The site on this DUF2188 domain-containing protein from Erythrobacteraceae poses a mixed chemical problem. Acidic and basic side chains lie close together among strands, a glycine-rich loop and part of a helix, with few large hydrophobic groups to cover. An antibody Fv must satisfy both kinds of charge while fitting against exposed backbone. All structures and binding outcomes here come from computation, and none has been measured.

Target sequence: MHQYCLVTRDAGGKQVAEIEFECLSIAGALDKAKTRLRGSKAELYEDGRPVCSMELVAHTGAWLIGSP

Starting heavy and light chains: VH: QVQLVQSGAEVKKPGASVKVSCKASGYTFTDYLIHWVRQAPGQGLEWMGTISGRSGITNYAQKFQGRVSMTRDTSTSTVYMELSSLRYEDTAVYYCARDNQKILTEDDEDDDDKNTYWGQGTLVTVSS VL: QSVLTQPASVSGSPGQSITISCTGTSSNIGDDYYVSWYQQHPGKAPKLMIYEDSKRPSGVSSRFSGSKSGNTASLTISGLQAEDEADYYCFSGTADYTYVFGGGTKLTVL

A model of the two together, with the target as the first chain:
Amino acid sequence: MHQYCLVTRDAGGKQVAEIEFECLSIAGALDKAKTRLRGSKAELYEDGRPVCSMELVAHTGAWLIGSP
Amino acid sequence: QVQLVQSGAEVKKPGASVKVSCKASGYTFTDYLIHWVRQAPGQGLEWMGTISGRSGITNYAQKFQGRVSMTRDTSTSTVYMELSSLRYEDTAVYYCARDNQKILTEDDEDDDDKNTYWGQGTLVTVSS
Amino acid sequence: QSVLTQPASVSGSPGQSITISCTGTSSNIGDDYYVSWYQQHPGKAPKLMIYEDSKRPSGVSSRFSGSKSGNTASLTISGLQAEDEADYYCFSGTADYTYVFGGGTKLTVL
Repeated sequence: MHQYCLVTRDAGGKQVAEIEFECLSIAGALDKAKTRLRGSKAELYEDGRPVCSMELVAHTGAWLIGSP
Repeated sequence: QVQLVQSGAEVKKPGASVKVSCKASGYTFTDYLIHWVRQAPGQGLEWMGTISGRSGITNYAQKFQGRVSMTRDTSTSTVYMELSSLRYEDTAVYYCARDNQKILTEDDEDDDDKNTYWGQGTLVTVSS
Repeated sequence: QSVLTQPASVSGSPGQSITISCTGTSSNIGDDYYVSWYQQHPGKAPKLMIYEDSKRPSGVSSRFSGSKSGNTASLTISGLQAEDEADYYCFSGTADYTYVFGGGTKLTVL
């Protein structure tokens, strides 16, 4: 079980949320992150370590997943 | 009343480390980022990094990566900034500052108070 | 030397308007990151005057206004007063969740 933190940003780069949850794996954490994201951009942390970036494409429902 | 109170002035030798504390009161500590900013005598402001009061996640300016460590203690509402391998050019006033934007969780609403709040500053002098 | 370029000094007379510029690059202001402006009187901590390019926190006079276009942010102070004499810094986000201050501008009210 790992501690995840989803740090979210708006289009102007302002941090708008930190959403914490537990999950067994990164794959499960990404699924939870997609339903909990506030804002258009986010970074996912596992146990305080950055693991990936996420970006919601402008009202399309599509996500871009990238390196930290 | 939001207040940030910093530890007192320090005199250090080159190669030493310094740890400055910043105790917050008057707001929910876990709701905001804390910035660390320094100012050398007669010079401008220099951003060093942030730490989240909630998660403890840090982001550091590249210049300080490897020499700076920021931590927080939610039980005392205190953040710490430690700068190692001190040089003469690290002589500065070090400020902590609360960000103007509340960190939201899943259910939180934003705060109307969009001010930053600054500590009184801590002079660190590096001298042989 | 900051990546955000401000004039070293500007001056104006009481009652006039002045504008302080802050020019960045495509990796900060030009990538639509928010700009803030800080006022600093001698011996004091900075005070936030403008956030998110053009918004004022409570307690900041409407004489202070901010704008941004392309790589350049601007702080305009109208109805200049003696107490406006201070140093002014722009502050921008950058990639990788970091921030940068401009080099600062000394405003003199003559």

Numbering runs sequentially along each chain. Binder residues are marked heavy or light, and the others belong to the target.

In the starting model, CDR-H3 pairs with the target strand at Val16 and Glu18 and forms salt bridges with Lys14 and Arg36. CDR-H2 hydrogen-bonds to Glu18, CDR-L1 lies against the loop from Asp10 to Lys14, and CDR-L3 reaches Arg9 and Glu43. Each mutant is compared with the parent sequence, meaning the best design up to that point.

## Mutant 1: heavy 105

Heavy Thr105Ser gives higher predicted affinity and becomes the parent sequence. This CDR-H3 residue hydrogen-bonds to target Arg38 through backbone with either side chain. Removing the methyl group may ease the loop's fit, but the contacts do not explain the gain. Indeed, hydrogen bonds from heavy Glu106 to Arg38 and from light Tyr34 to Asp10 disappear.

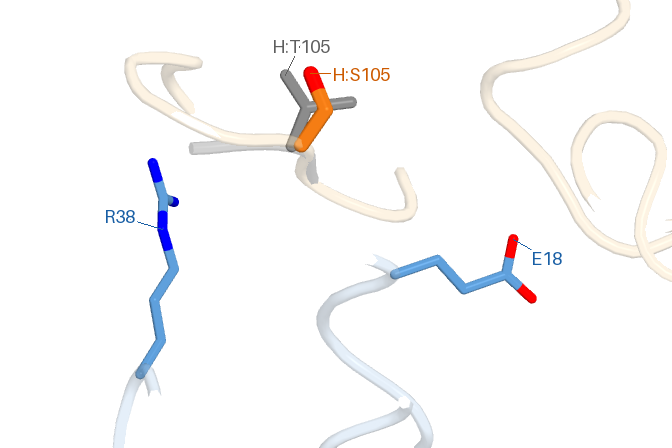
Heavy Thr105Ser beside target Glu18 and Arg38, with the old side chain gray, the new one orange and target residues blue. These views use one predicted model apiece and draw its polar contacts as dashes; a bond that most other predictions lack is treated as absent in the text.

## Mutant 2: light 34

With light Tyr34Gln, predicted affinity is higher, and the edit is carried forward. The CDR-L1 tyrosine packs against Asp10, Gly12 and Lys14 and makes a backbone hydrogen bond with Gly12, whereas glutamine only grazes Asp10 and Lys14.

Its neighbours take over: light Asp32 packs on Ala11 and bonds to the Gly12 backbone, and light Tyr33 shifts from Gly13 to Gly12. Heavy Asn100 loses its hydrogen bond to Lys14, and heavy Leu104 its packing on Arg38. Removing the ring may let CDR-L1 settle more comfortably against the target loop.

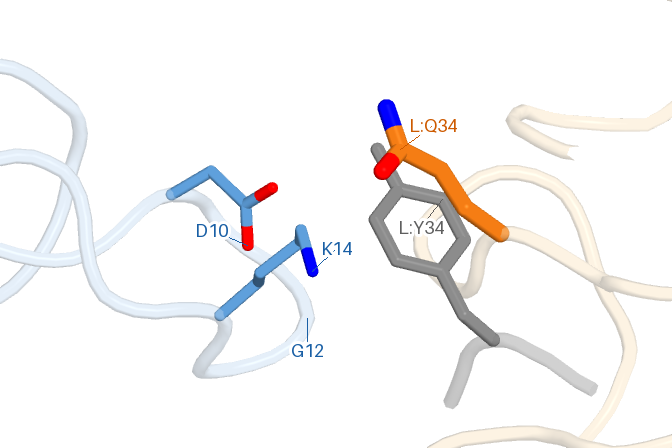
Light Tyr34Gln with target Asp10, Gly12 and Lys14.

## Mutant 3: heavy 55 and light 34

Heavy Ser55Lys with light Gln34Asp makes predicted affinity much lower. The model finds no reliable pose, so the new contacts are unknown. In the parent sequence, heavy Ser55 in CDR-H2 hydrogen-bonds to Glu18. Lysine complements that charge but may be too long for a serine's place, while the aspartate could repel target Asp10. Either edit could be responsible.

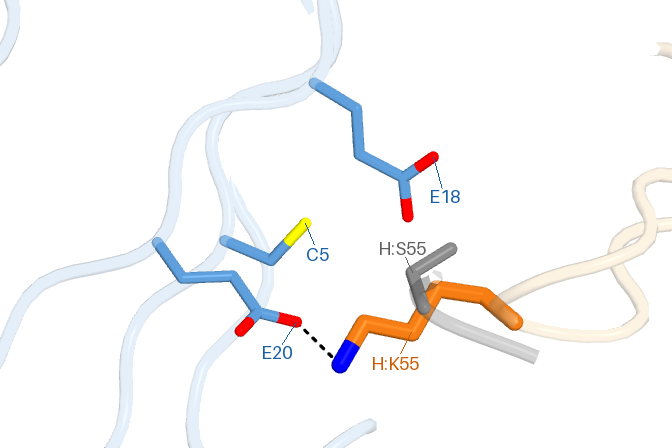
Heavy Ser55Lys near target Cys5, Glu18 and Glu20.

## Mutant 4: heavy 33 and 54

For heavy Leu33His/Arg54Asn, predicted affinity falls steeply, and no dependable binding arrangement emerges. Heavy Leu33 in CDR-H1 only brushes Gln15, while heavy Arg54 in CDR-H2 lies against Glu20. The edits put a polar ring in place of an aliphatic side chain and remove a positive charge beside an acidic stretch. Their effects cannot be separated here.

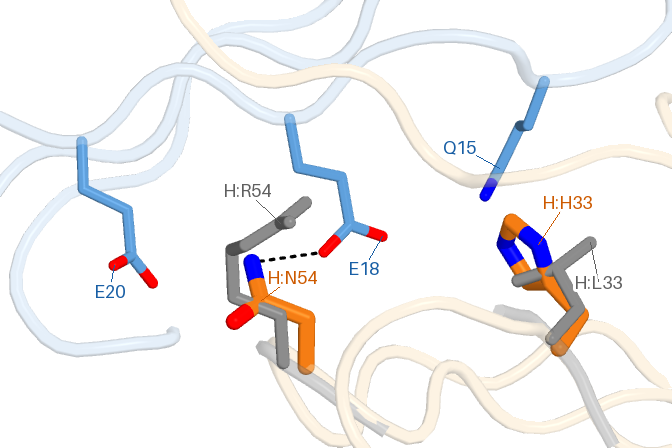
Heavy Leu33His/Arg54Asn with target Gln15, Glu18 and Glu20.

## Mutant 5: heavy 104

Heavy Leu104Lys leaves predicted affinity much lower. Like leucine, lysine pairs its backbone with Val16 and Glu18 and packs on Ala17. Elsewhere, heavy Arg54 gains a hydrogen bond to the Glu18 backbone, and light Asp32 loses its bond to Gly12. Since the strand pairing survives, the cost may come from placing a positive charge near Arg38 and giving up leucine's hydrophobic shape.

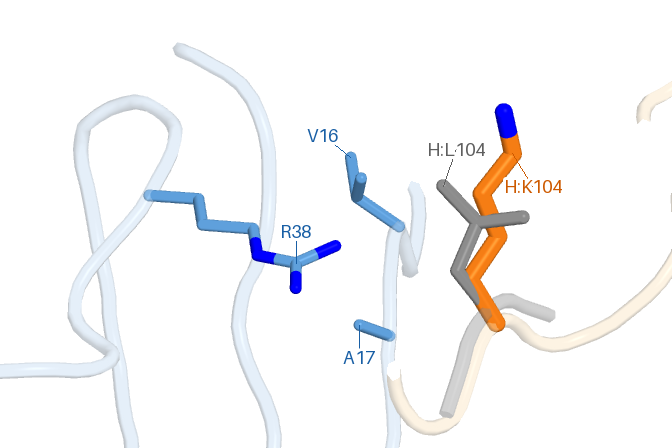
Heavy Leu104Lys among target Val16, Ala17 and Arg38.

## Mutant 6: heavy 106 and light 97

Combining heavy Glu106Thr with light Tyr97Arg sharply lowers predicted affinity. The glutamate packs on Ile19 and Arg36 and forms a salt bridge with the latter; threonine keeps neither interaction and offers a backbone hydrogen bond to Arg38. In CDR-L3, arginine still lies against Arg9 and Glu43 but lacks the tyrosine's hydrogen bond to Glu43 and its contact with Gly13.

Lys14 also changes partners, leaving heavy Asp99 for heavy Gln101 and light Glu52, and light Asp32 releases Gly12. Both edits make the binder more positive beside a target arginine, a plausible cost that cannot be assigned to either alone.

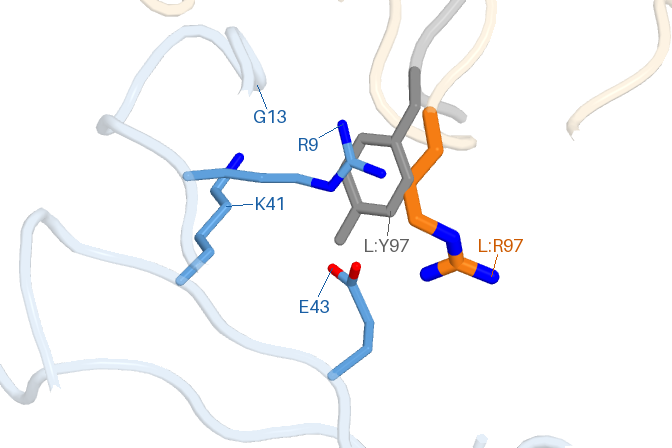
Light Tyr97Arg with target Arg9, Gly13, Lys41 and Glu43.

## Mutant 7: heavy 105

Predicted affinity for heavy Ser105Leu is far lower, and the complex cannot be placed with confidence. The serine makes only light contact with Glu18 and Arg38, yet replacing it is enough to unsettle the model. Together with the earlier preference for serine over threonine, this suggests little room for bulk here.

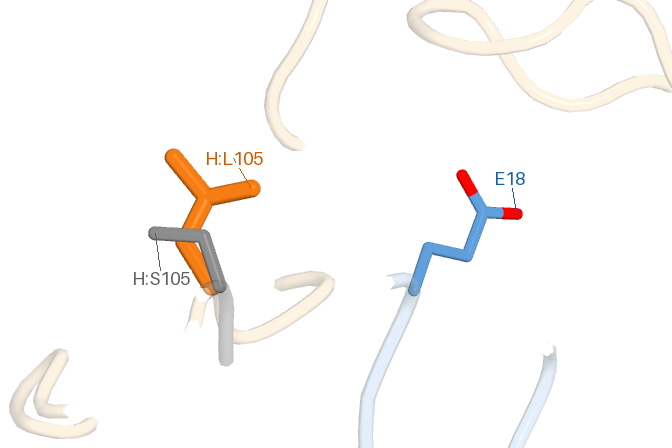
Heavy Ser105Leu beside target Glu18.

## Mutant 8: heavy 104

Heavy Leu104Glu yields lower predicted affinity. The backbone pairing and Ala17 packing remain, and glutamate adds a salt bridge to Arg38, but heavy Asp99 loses its bridge to Lys14. The penalty is milder than for lysine, as would be expected near an arginine. Even so, the new ion pair apparently does not repay the loss of leucine and of the other bridge.

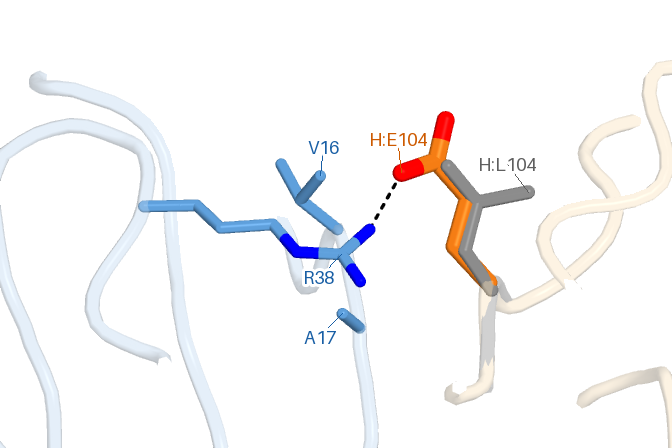
Heavy Leu104Glu among target Val16, Ala17 and Arg38.

## Mutant 9: heavy 55 and light 99

With heavy Ser55Asn and light Tyr99Asn, predicted affinity is much lower and the pose is unresolved. Asparagine can donate a hydrogen bond, but perhaps not with the geometry that heavy Ser55 offers Glu18. Light Tyr99 in CDR-L3 scarcely reaches Lys14, though its ring could support the surrounding loops. The result does not distinguish these possibilities.

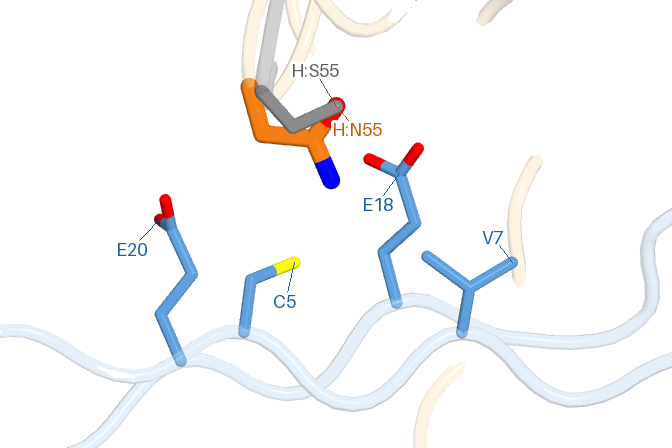
Heavy Ser55Asn, laid onto the parent sequence's pose, with target Cys5, Val7, Glu18 and Glu20.

## Mutant 10: heavy 104

Heavy Leu104Val lowers predicted affinity. Valine retains the backbone bonds to Val16 and Glu18 and the packing on Ala17, so the contacts offer no clear explanation. Hydrophobicity alone seems insufficient. Since leucine outperforms lysine, glutamate and valine, its combination of reach and nonpolar surface probably matters.

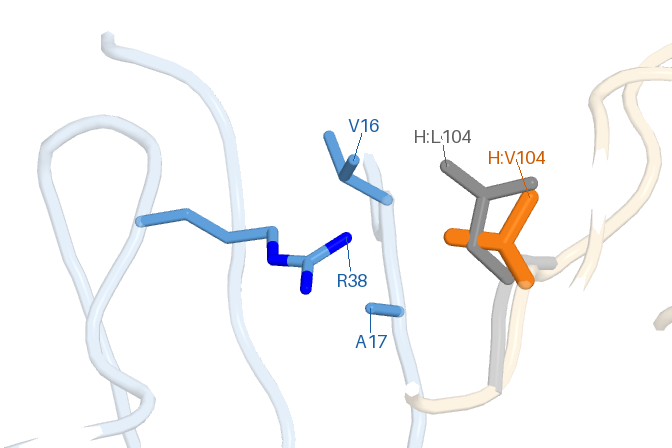
Heavy Leu104Val among target Val16, Ala17 and Arg38.

## Mutant 11: heavy 52 and 105

Heavy Ser52Arg/Ser105Phe brings a large drop in predicted affinity, with no trustworthy pose. Heavy Ser52 in CDR-H2 hydrogen-bonds to Glu18, and heavy Ser105 lies close to the same residue. Large replacements could crowd this strand from both loops. That fits the leucine result at heavy 105, although neither edit is isolated here.

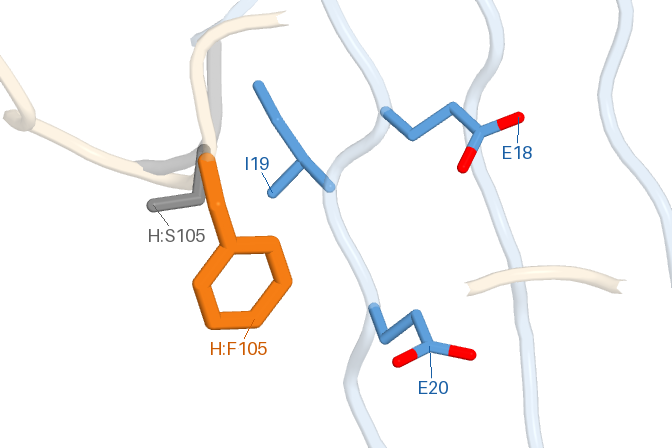
Heavy Ser105Phe, laid onto the parent sequence's pose, with target Glu18, Ile19 and Glu20.

## Mutant 12: heavy 54 and 106

For heavy Arg54Asn/Glu106Trp, predicted affinity is lower. Asparagine trades the arginine's contact with Glu20 for a hydrogen bond to Glu18. Tryptophan packs on Ile19 and Arg36 and extends to Phe21, but cannot form the glutamate's salt bridge. The added packing and hydrogen bond apparently fail to make up for removing both charges.

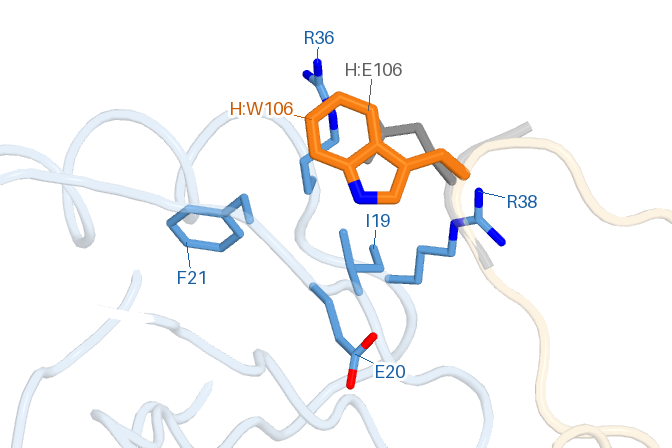
Heavy Glu106Trp with target Ile19, Glu20, Phe21, Arg36 and Arg38.

## Mutant 13: heavy 105 and light 99

Pairing heavy Ser105Thr with light Tyr99Gly gives much lower predicted affinity. Threonine makes the backbone hydrogen bond to Arg38, glycine has no consistent target contact, and heavy Asp99 loses its salt bridge to Lys14. The reversion undoes an earlier gain, and removing the tyrosine ring may also loosen the loops around Lys14. Their shares of the loss are unknown.

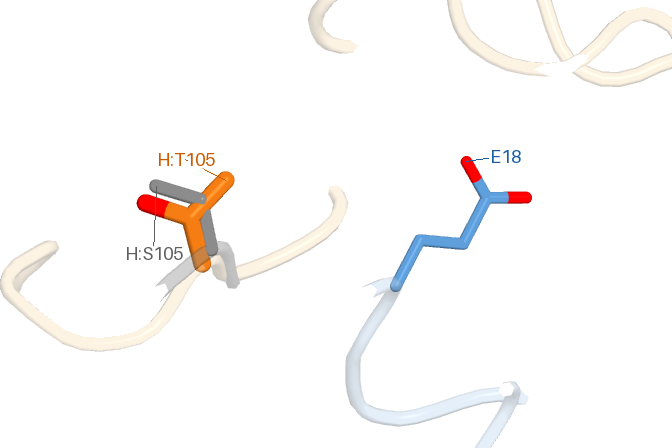
Heavy Ser105Thr beside target Glu18.

## Mutant 14: heavy 100 and 101

Heavy Asn100Glu/Gln101Thr gives higher predicted affinity, and both CDR-H3 edits enter the parent sequence. Where asparagine hardly contacts Lys14, glutamate forms a salt bridge alongside that of heavy Asp99. Threonine packs against Lys14 as glutamine does, and heavy Arg54 gains a hydrogen bond to the Glu18 backbone. Better charge pairing around the lysine is a reasonable inference, but the edits are only tested together.

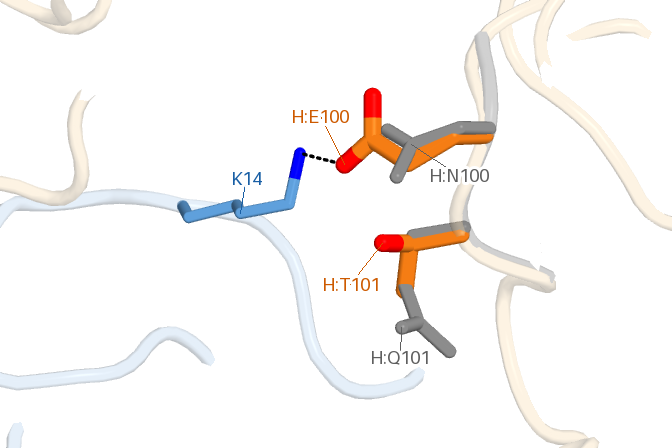
Heavy Asn100Glu/Gln101Thr around target Lys14.

## Mutant 15: heavy 57 and light 99

With heavy Ile57Arg and light Tyr99Trp, predicted affinity is far lower, and the model settles on no convincing pose. Heavy Ile57 in CDR-H2 packs against Tyr45, a contact that a long, charged side chain may serve poorly. Tryptophan enlarges a residue that only skims Lys14 and could crowd nearby loops. Either change might account for the loss.

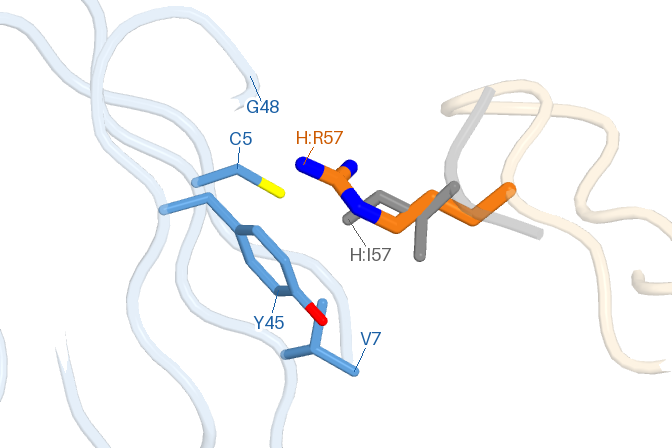
Heavy Ile57Arg near target Cys5, Val7, Tyr45 and Gly48.

## What the predictions favor

The best design is mutant 14, carrying heavy Asn100Glu/Gln101Thr/Thr105Ser and light Tyr34Gln. Its predicted affinity is much higher than that of the starting design, although confidence in its modelled interface is only moderate.

Final heavy and light chains: VH: QVQLVQSGAEVKKPGASVKVSCKASGYTFTDYLIHWVRQAPGQGLEWMGTISGRSGITNYAQKFQGRVSMTRDTSTSTVYMELSSLRYEDTAVYYCARDETKILSEDDEDDDDKNTYWGQGTLVTVSS VL: QSVLTQPASVSGSPGQSITISCTGTSSNIGDDYQVSWYQQHPGKAPKLMIYEDSKRPSGVSSRFSGSKSGNTASLTISGLQAEDEADYYCFSGTADYTYVFGGGTKLTVL

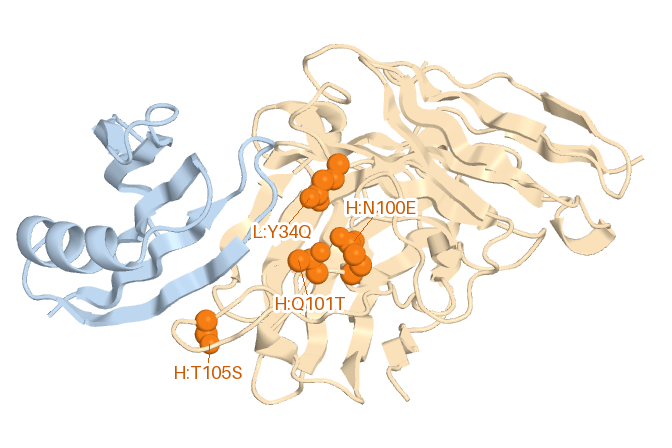
The final complex, with the target pale blue, the binder pale orange and side chains that differ from the start shown as orange spheres.

The predictions favor a CDR-H3 that pairs its backbone with Val16 and Glu18, with leucine at heavy 104 and a small serine at heavy 105. Acidic side chains meet the target's basic ones: heavy Asp99 and Glu100 face Lys14, against which heavy Thr101 packs, and heavy Glu106 faces Arg36. On the light chain, glutamine is preferred to tyrosine at 34, with light Asp32 and Tyr33 meeting the target loop.

The best model also keeps heavy Ser52 and Ser55 bonded to Glu18, heavy Arg54 beside Glu20, heavy Ile57 on Tyr45 and light Tyr97 against Arg9 and Glu43. These residues, like heavy Glu106 and light Tyr99, are replaced only in paired edits, so the case for each is less direct.

The predictions argue most clearly against bulk at heavy 105 and against charge or a shorter side chain at heavy 104. They also suggest caution with long basic residues in place of the CDR-H2 serines, and with any new contact that costs the salt bridge between heavy Asp99 and target Lys14.